# Substitutions in a minibinder against a single-stranded DNA-binding protein

The target is a single-stranded DNA-binding protein from Pasteurellaceae.

Target sequence: MKDLSNYLLKVEILPDSKVVERSGVSEKTGKEWHIKTQQAYIHLGKPYPSEFKIKVPDGSEPYPEGFYYLHPLSFKVSSYLDNIQLNDIVLIPVDEY

Starting binder: SMEEMIREILEFIRENLGEEYARAFENQLRKYEEKGNESMSLEQFLRIWATFAIGEVLERRSQ

In silico complex, binder last:
């Protein structure tokens, strides 16, 4: 049986990947907002990996450093399967595969 | 070659997920080629499908 592991989209959490919290008060509504994100990198076959950020729910642990595969539920695919977008990102550690 | 990559992905999907998934992959590849989509390269399209297929197999095996 052929293994497709060489074709996977890979995501990397670096040792210096930061968890950043930002908060403020909306000028329009006066409501407080709070966002917590973790820096990650996705490898698309280009010379440099692409940076993106993963939402970290309050009270949750960020992903430890290492290599991951992107879970298929991380994509939102249109009902016609003709538009693929990142949605709620979920990472699978390489060891569980 | 991209043709070999397509064949490997299709065979994996057919063998592990069945004909319905295989036909869906083939249909989406044809639509991608007909539209000439510039926002995503063929290689990126194929890697997304490979990632999706492996995830489906892992979910089935975790039962």

All structures here are predictions, and every effect on binding is computed from them rather than measured.

1. Asparagine in place of Arg61, in the binder's third helix, leaves computed binding about where it was. Neither the starting design nor this variant can be placed reliably on the target, so there are no contacts to compare. The starting design remains the reference, the design on which the next variant is built and against which it is judged.

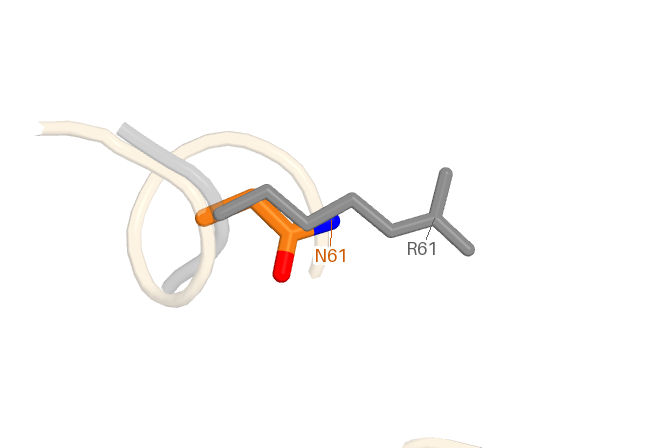
Asparagine (orange) in place of binder Arg61 (gray), with the old binder laid onto the new pose; target residues, blue in close-ups, are too distant to be drawn here. Only one of the repeated predictions is pictured each time, with dashes for its possible hydrogen bonds; only those that persist from model to model count as bonds in the text.

2. Lysine in place of Glu15 in the binder's first helix, together with asparagine in place of Gln28 in the second, makes no appreciable difference to the ranking. One substitution reverses a charge and the other shortens an amide side chain, but the binder still has no well-defined position on the target. Neither is kept.

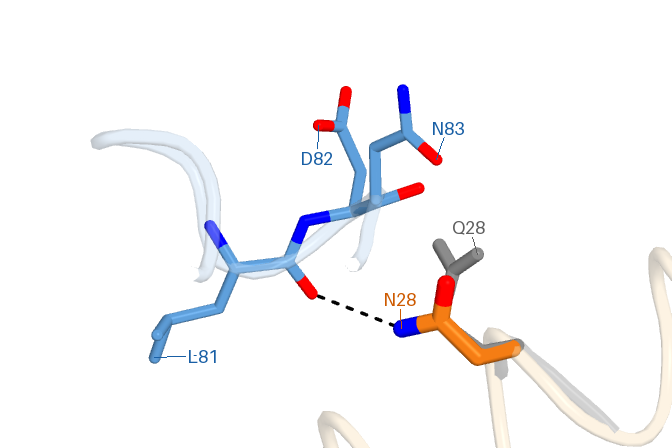
Asparagine in place of binder Gln28, with the old binder laid onto the new pose, beside target Leu81, Asp82 and Asn83.

3. Serine in place of Thr51, in the binder's third helix, is predicted to strengthen binding. The model now settles on a definite complex, with Ser51 lying against the target's Phe75. Serine keeps the hydroxyl of threonine and drops the methyl branch, so a reasonable inference is that space is tight here and the smaller residue lets the helix sit down on the target. This variant becomes the reference.

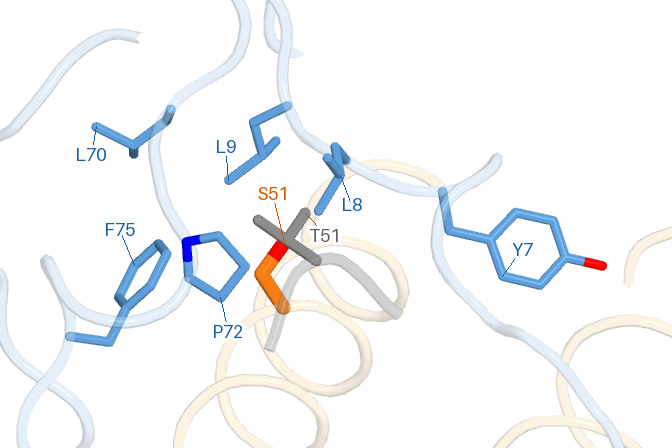
Serine in place of binder Thr51, among target Tyr7, Leu8, Leu9, Leu70, Pro72 and Phe75.

4. With valine in place of Ser39 in a binder loop and aspartate in place of Glu59 in the third helix, computed binding is essentially unchanged. Ser39 only grazes target Lys46, and valine does no more than brush Lys46 and Leu44. Glu59 rests against target Leu73, whereas the shorter aspartate just reaches Leu73 and Lys76. Elsewhere, binder Ile48 gains contact with target Leu9 and binder Phe52 with target Phe75, while binder Ser41 now uses its own backbone to hydrogen-bond to that of target Leu44. These shifts bring no net gain, and the reference stands.

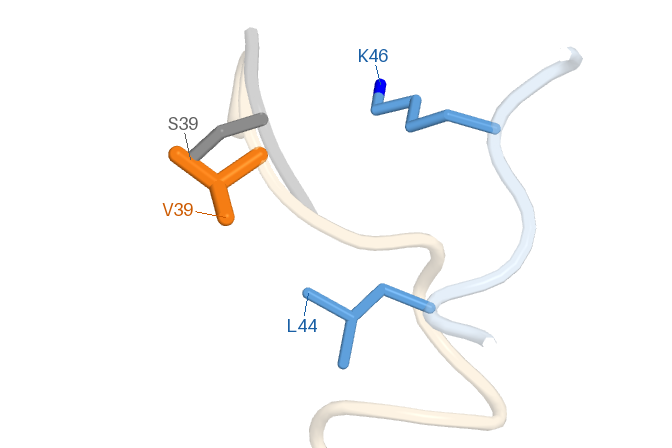
Valine in place of binder Ser39, near target Leu44 and Lys46.

5. Leucine in place of Ala24 in the binder's second helix, combined with tyrosine in place of Ala50 in the third, is disfavored by the calculation. In the reference, Ala24 touches target Leu81 and Ala50 fits against target Leu4 and Tyr7; the variant no longer docks in a dependable way. Where an alanine already reaches the target there is often little spare room, so crowding is plausible, though either substitution could be responsible. Both are dropped.

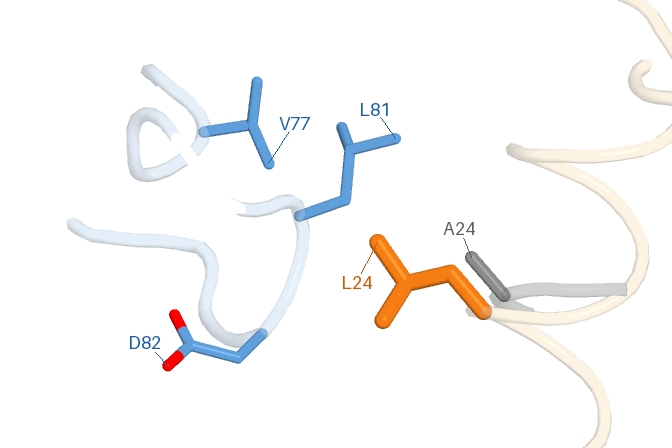
Leucine in place of binder Ala24, with target Val77, Leu81 and Asp82.

6. Serine in place of Ile54, in the binder's third helix, sends computed binding up sharply. The isoleucine makes nonpolar contact with target Leu4 and Pro72, while the serine forms a hydrogen bond to target Tyr97. The rest of the interface adjusts too: binder Glu8 meets target Tyr7, binder Phe12 meets target Asp3, and binder Gln28 hydrogen-bonds to the backbone of target Asp82. In exchange, binder Ile9 leaves target Leu4 and Tyr7, and binder Ser41 loses its bond to the target's Leu44 backbone. The small polar residue seems to let the binder reseat, so the gain may go beyond the bond to Tyr97. This is the new reference.

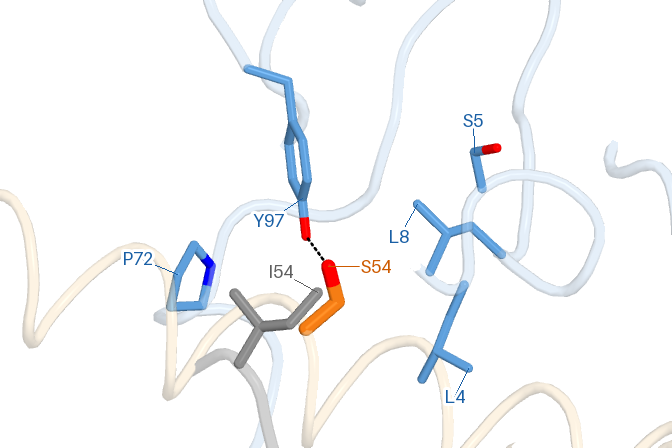
Serine in place of binder Ile54, surrounded by target Leu4, Ser5, Leu8, Pro72 and Tyr97.

7. Arginine in place of the binder's Ala50 is predicted to weaken binding greatly. The alanine methyl is tucked against target Leu4 and Tyr7, and with a long, charged side chain there the model finds no convincing complex. The earlier variant containing tyrosine at this position behaves similarly, which suggests that size matters here, although only arginine is tested alone. Alanine stays.

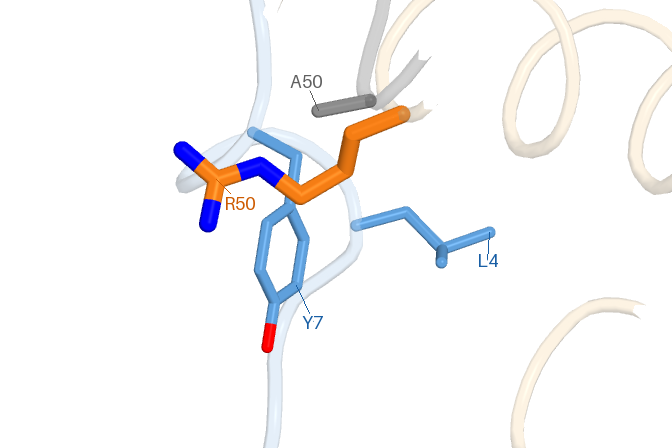
Arginine in place of binder Ala50, next to target Leu4 and Tyr7.

8. A variant with serine in place of Gln28 in the binder's second helix and tyrosine in place of Leu58 in the third ranks higher. Leu58 touches only Tyr97 of the target, whereas the tyrosine spreads across Pro72, Ile92 and Tyr97, and the backbone of binder Ser54 gains a hydrogen bond to that same Tyr97. Ser28 gives up the glutamine's bond to the target's Asp82 backbone and scarcely reaches that residue, and binder Glu20 loses contact with target Leu81. The broader aromatic contact is a plausible source of the gain, but neither substitution is tested separately. Both pass into the reference.

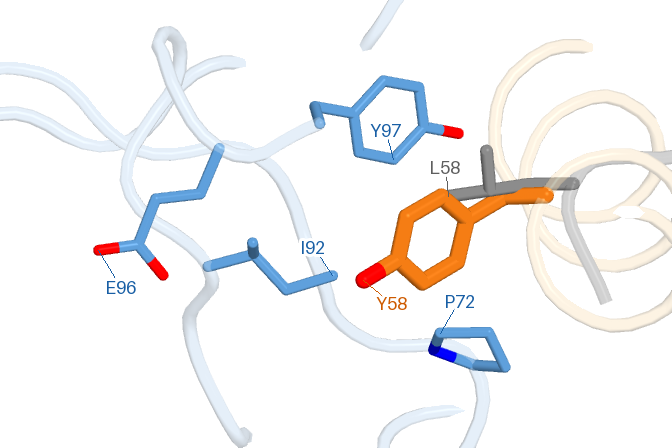
Tyrosine in place of binder Leu58, with target Pro72, Ile92, Glu96 and Tyr97.

9. Aspartate in place of Glu8, in the binder's first helix, is neutral in the calculation. Both acids lie against target Tyr7 and hydrogen-bond to it, and aspartate adds a salt bridge with target Lys2. Surface salt bridges often yield little because both charges are already well solvated, which may be the case here. The reference keeps glutamate.

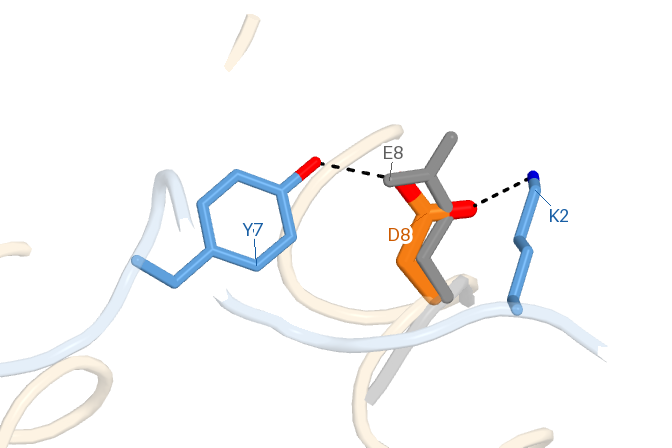
Aspartate in place of binder Glu8, beside target Lys2 and Tyr7.

10. Tyrosine in place of Phe52 and valine in place of Glu59, both in the binder's third helix, leave the ranking about level. Either ring at position 52 sits against target Phe75, Val77 and Ile84, and valine touches target Pro72 as glutamate does. Binder Ser28 gains a hydrogen bond to the target's Asp82 backbone and binder Ile48 reaches target Phe75, but binder Glu43, Ala50 and Ser51 lose contact with target Gly45, Tyr7 and Phe75, respectively. Gains and losses appear to balance, and neither substitution is carried forward.

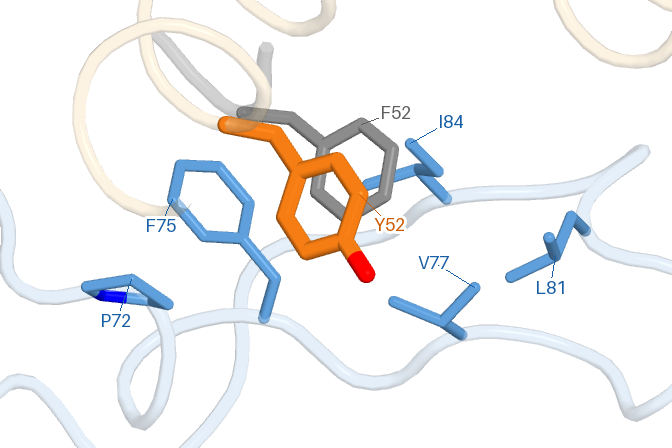
Tyrosine in place of binder Phe52, among target Pro72, Phe75, Val77, Leu81 and Ile84.

11. With glutamate in place of the binder's Ser51, computed binding goes down steeply. In the reference, the serine hydrogen-bonds to the backbone of target Leu9 and nestles against Leu9 and Phe75; with glutamate, the binder's placement becomes uncertain. A carboxylate is probably too large for this spot and costly to bury. Since threonine also ranks below serine, the site appears to need a very small residue, and Ser51 is retained.

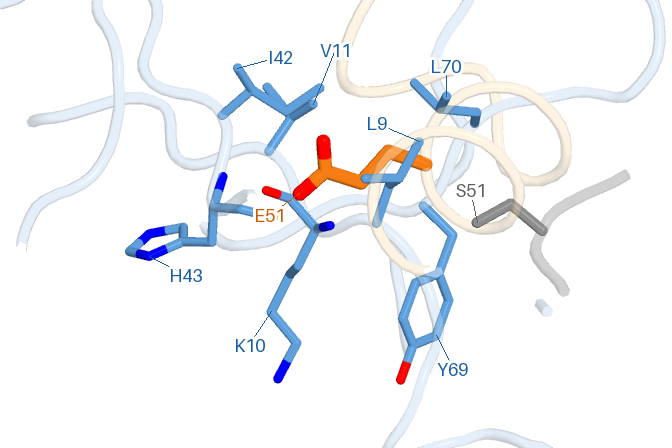
Glutamate in place of binder Ser51, with the variant laid onto the earlier design's pose, near target Leu9, Lys10, Val11, Ile42, His43, Tyr69 and Leu70.

12. Methionine in place of Arg47, in the binder's third helix, has little predicted effect on binding. Arginine hydrogen-bonds to the target backbone at Asn6 and Tyr7 and runs along Tyr7, Leu9 and Gly45. Methionine loses those bonds and lies against target Leu9 and Leu44; meanwhile binder Ser54 picks up target Leu8, and binder Glu43 leaves target Gly45. Nonpolar contact from a flexible chain can apparently make up for the polar interactions. The reference is unchanged.

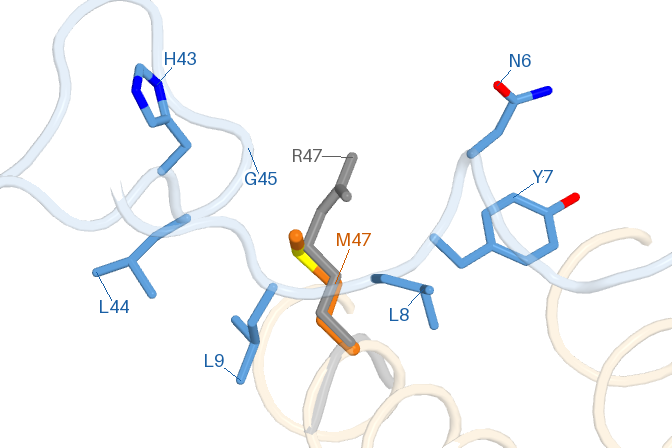
Methionine in place of binder Arg47, with target Asn6, Tyr7, Leu8, Leu9, His43, Leu44 and Gly45.

13. Tyrosine in place of the binder's Phe52, this time alone, ranks about the same as the reference. The ring keeps its contacts with target Phe75, Val77 and Ile84, so this hydrophobic patch seems to tolerate the hydroxyl without rewarding it. Binder Glu20 regains target Leu81, and binder Ser28 meets target Asp82 and bonds to its backbone, yet these additions do not show in the outcome. Phenylalanine stays.

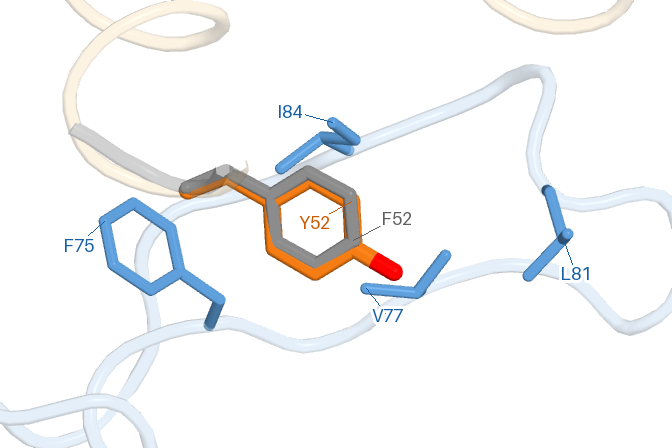
Tyrosine in place of binder Phe52, beside target Phe75, Val77, Leu81 and Ile84.

14. Arginine in place of Glu4 together with aspartate in place of Glu8, both in the binder's first helix, is strongly disfavored by the calculation. In the reference, Glu8 hydrogen-bonds to target Tyr7 and Glu4 has no consistent partner on the target; the variant gives no trustworthy arrangement of the chains. Because Asp8 alone is neutral, suspicion falls on Arg4 or on the combination, but the contacts do not explain the loss. Neither is adopted.

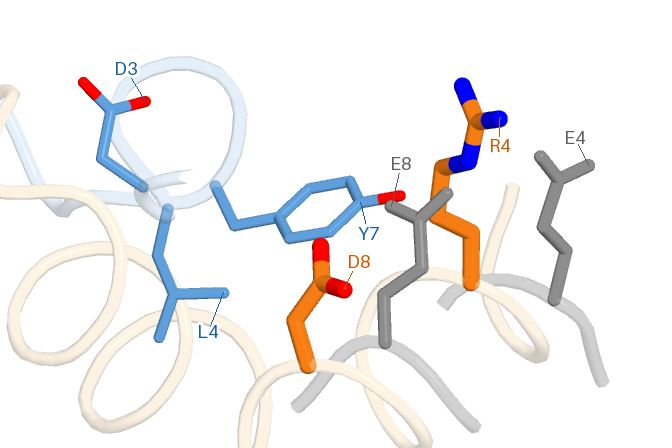
Aspartate in place of binder Glu8 and arginine in place of binder Glu4, with the variant laid onto the earlier design's pose, near target Asp3, Leu4 and Tyr7.

15. The variant with glutamate in place of Phe12 in the binder's first helix and phenylalanine in place of Arg47 in the third ranks far lower. Phe12 covers target Met1, Asp3 and Leu4 in the reference, while Arg47 bonds to the target backbone at Asn6 and Tyr7; with both replaced, no clear binding mode emerges. Glutamate would remove nonpolar contact and bring a like charge near target Asp3, and a rigid ring may not fit where flexible arginine and methionine do. These possibilities cannot be separated, and the reference stands.

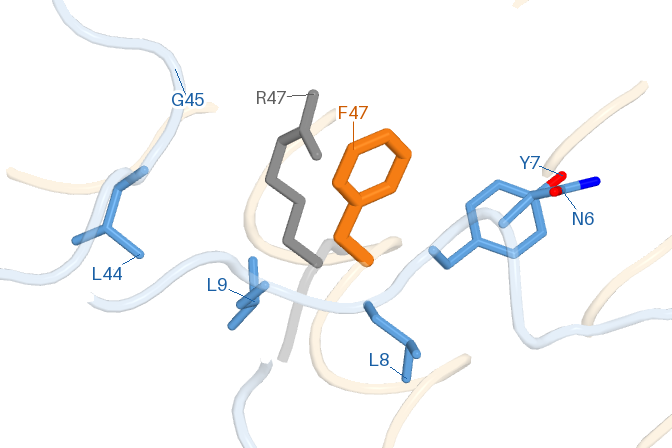
Phenylalanine in place of binder Arg47, with target Asn6, Tyr7, Leu8, Leu9, Leu44 and Gly45.

16. With serine in place of Glu43, in the binder's third helix, computed binding holds steady. Glutamate leans on Gly45 in a target loop, and serine only skims the neighboring Leu44. That contact with Gly45 probably contributes little. The substitution is not kept.

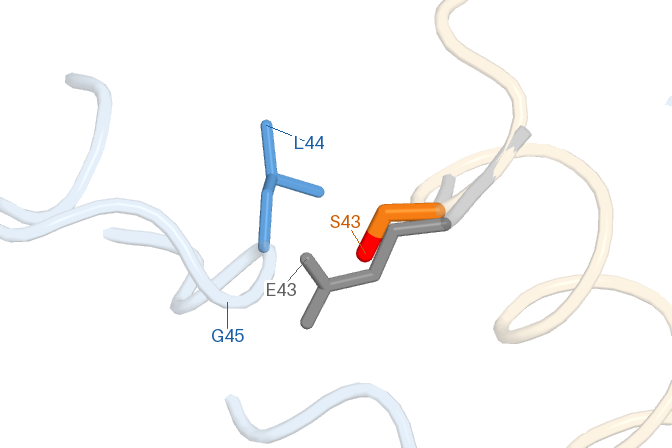
Serine in place of binder Glu43, near target Leu44 and Gly45.

17. Leucine in place of the binder's Ser54 is predicted to weaken binding by a wide margin. The hydrogen bonds to target Tyr97 disappear, and leucine settles against target Leu4, Ser5 and Pro72, much like the original isoleucine. Binder Ser51 loses its hold on target Leu9, including the backbone hydrogen bond, and binder Glu43 leaves target Gly45. New contacts from binder Glu20, Arg47 and Glu59 to target Leu81, Leu8 and Leu73, respectively, do not compensate. A bulky hydrophobic residue here seems to shift the helix into a poorer seating, so serine remains.

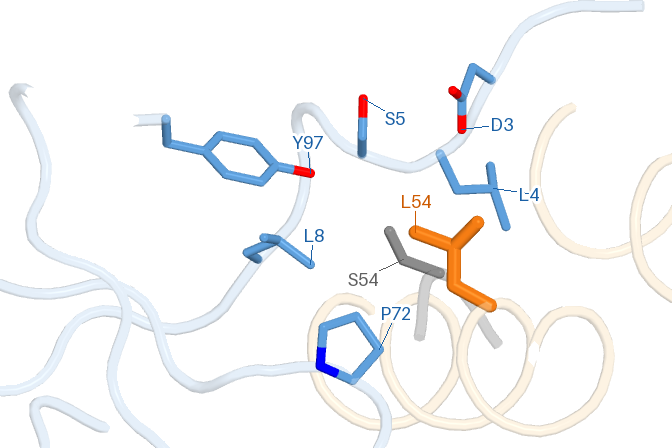
Leucine in place of binder Ser54, among target Asp3, Leu4, Ser5, Leu8, Pro72 and Tyr97.

The best design overall is variant 8, which carries Ser28, Ser51, Ser54 and Tyr58. It ranks far above the starting binder, and its interface is predicted with confidence.

Final binder: SMEEMIREILEFIRENLGEEYARAFENSLRKYEEKGNESMSLEQFLRIWASFASGEVYERRSQ

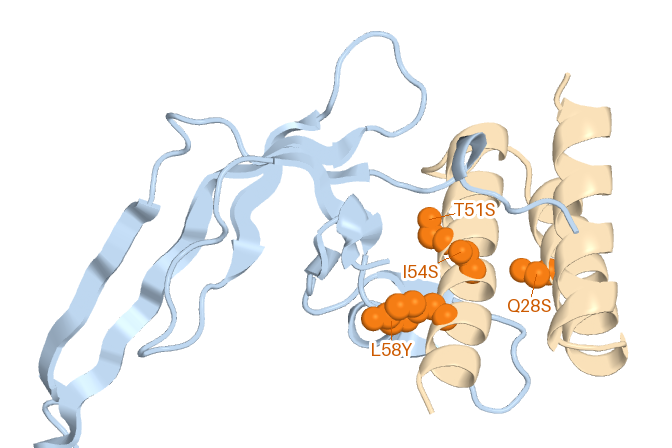
The whole final complex, with the target in pale blue, the binder in pale orange and the side chains that differ from the start as orange spheres.

Against this target, the predictions favor a closely seated third helix with small residues at binder positions 50, 51 and 54. Alanine at 50 fits against target Leu4 and Tyr7, serine at 51 bonds to the target's Leu9 backbone, and serine at 54 bonds to target Tyr97. Aromatic side chains flank them: phenylalanine or tyrosine at binder position 52 on target Phe75, Val77 and Ile84, and tyrosine at 58 on target Pro72, Ile92 and Tyr97, though Tyr58 is favored only in a variant that also introduces Ser28.

Around this core, the modelled binder covers the target's N-terminus with Phe12, reaches target Tyr7 with either acid at position 8, meets target Leu81 with Tyr21 and Ala24, and pairs its Lys31 with target Asp82. Binder position 47 accepts arginine or methionine, both long and flexible, and positions 43 and 59 tolerate the substitutions tried. The calculation argues most clearly against larger side chains at binder positions 50, 51 and 54, whether charged or hydrophobic. Binder Arg4, Glu12, Leu24 and Phe47 also deserve caution, although each appears only as half of a disfavored pair.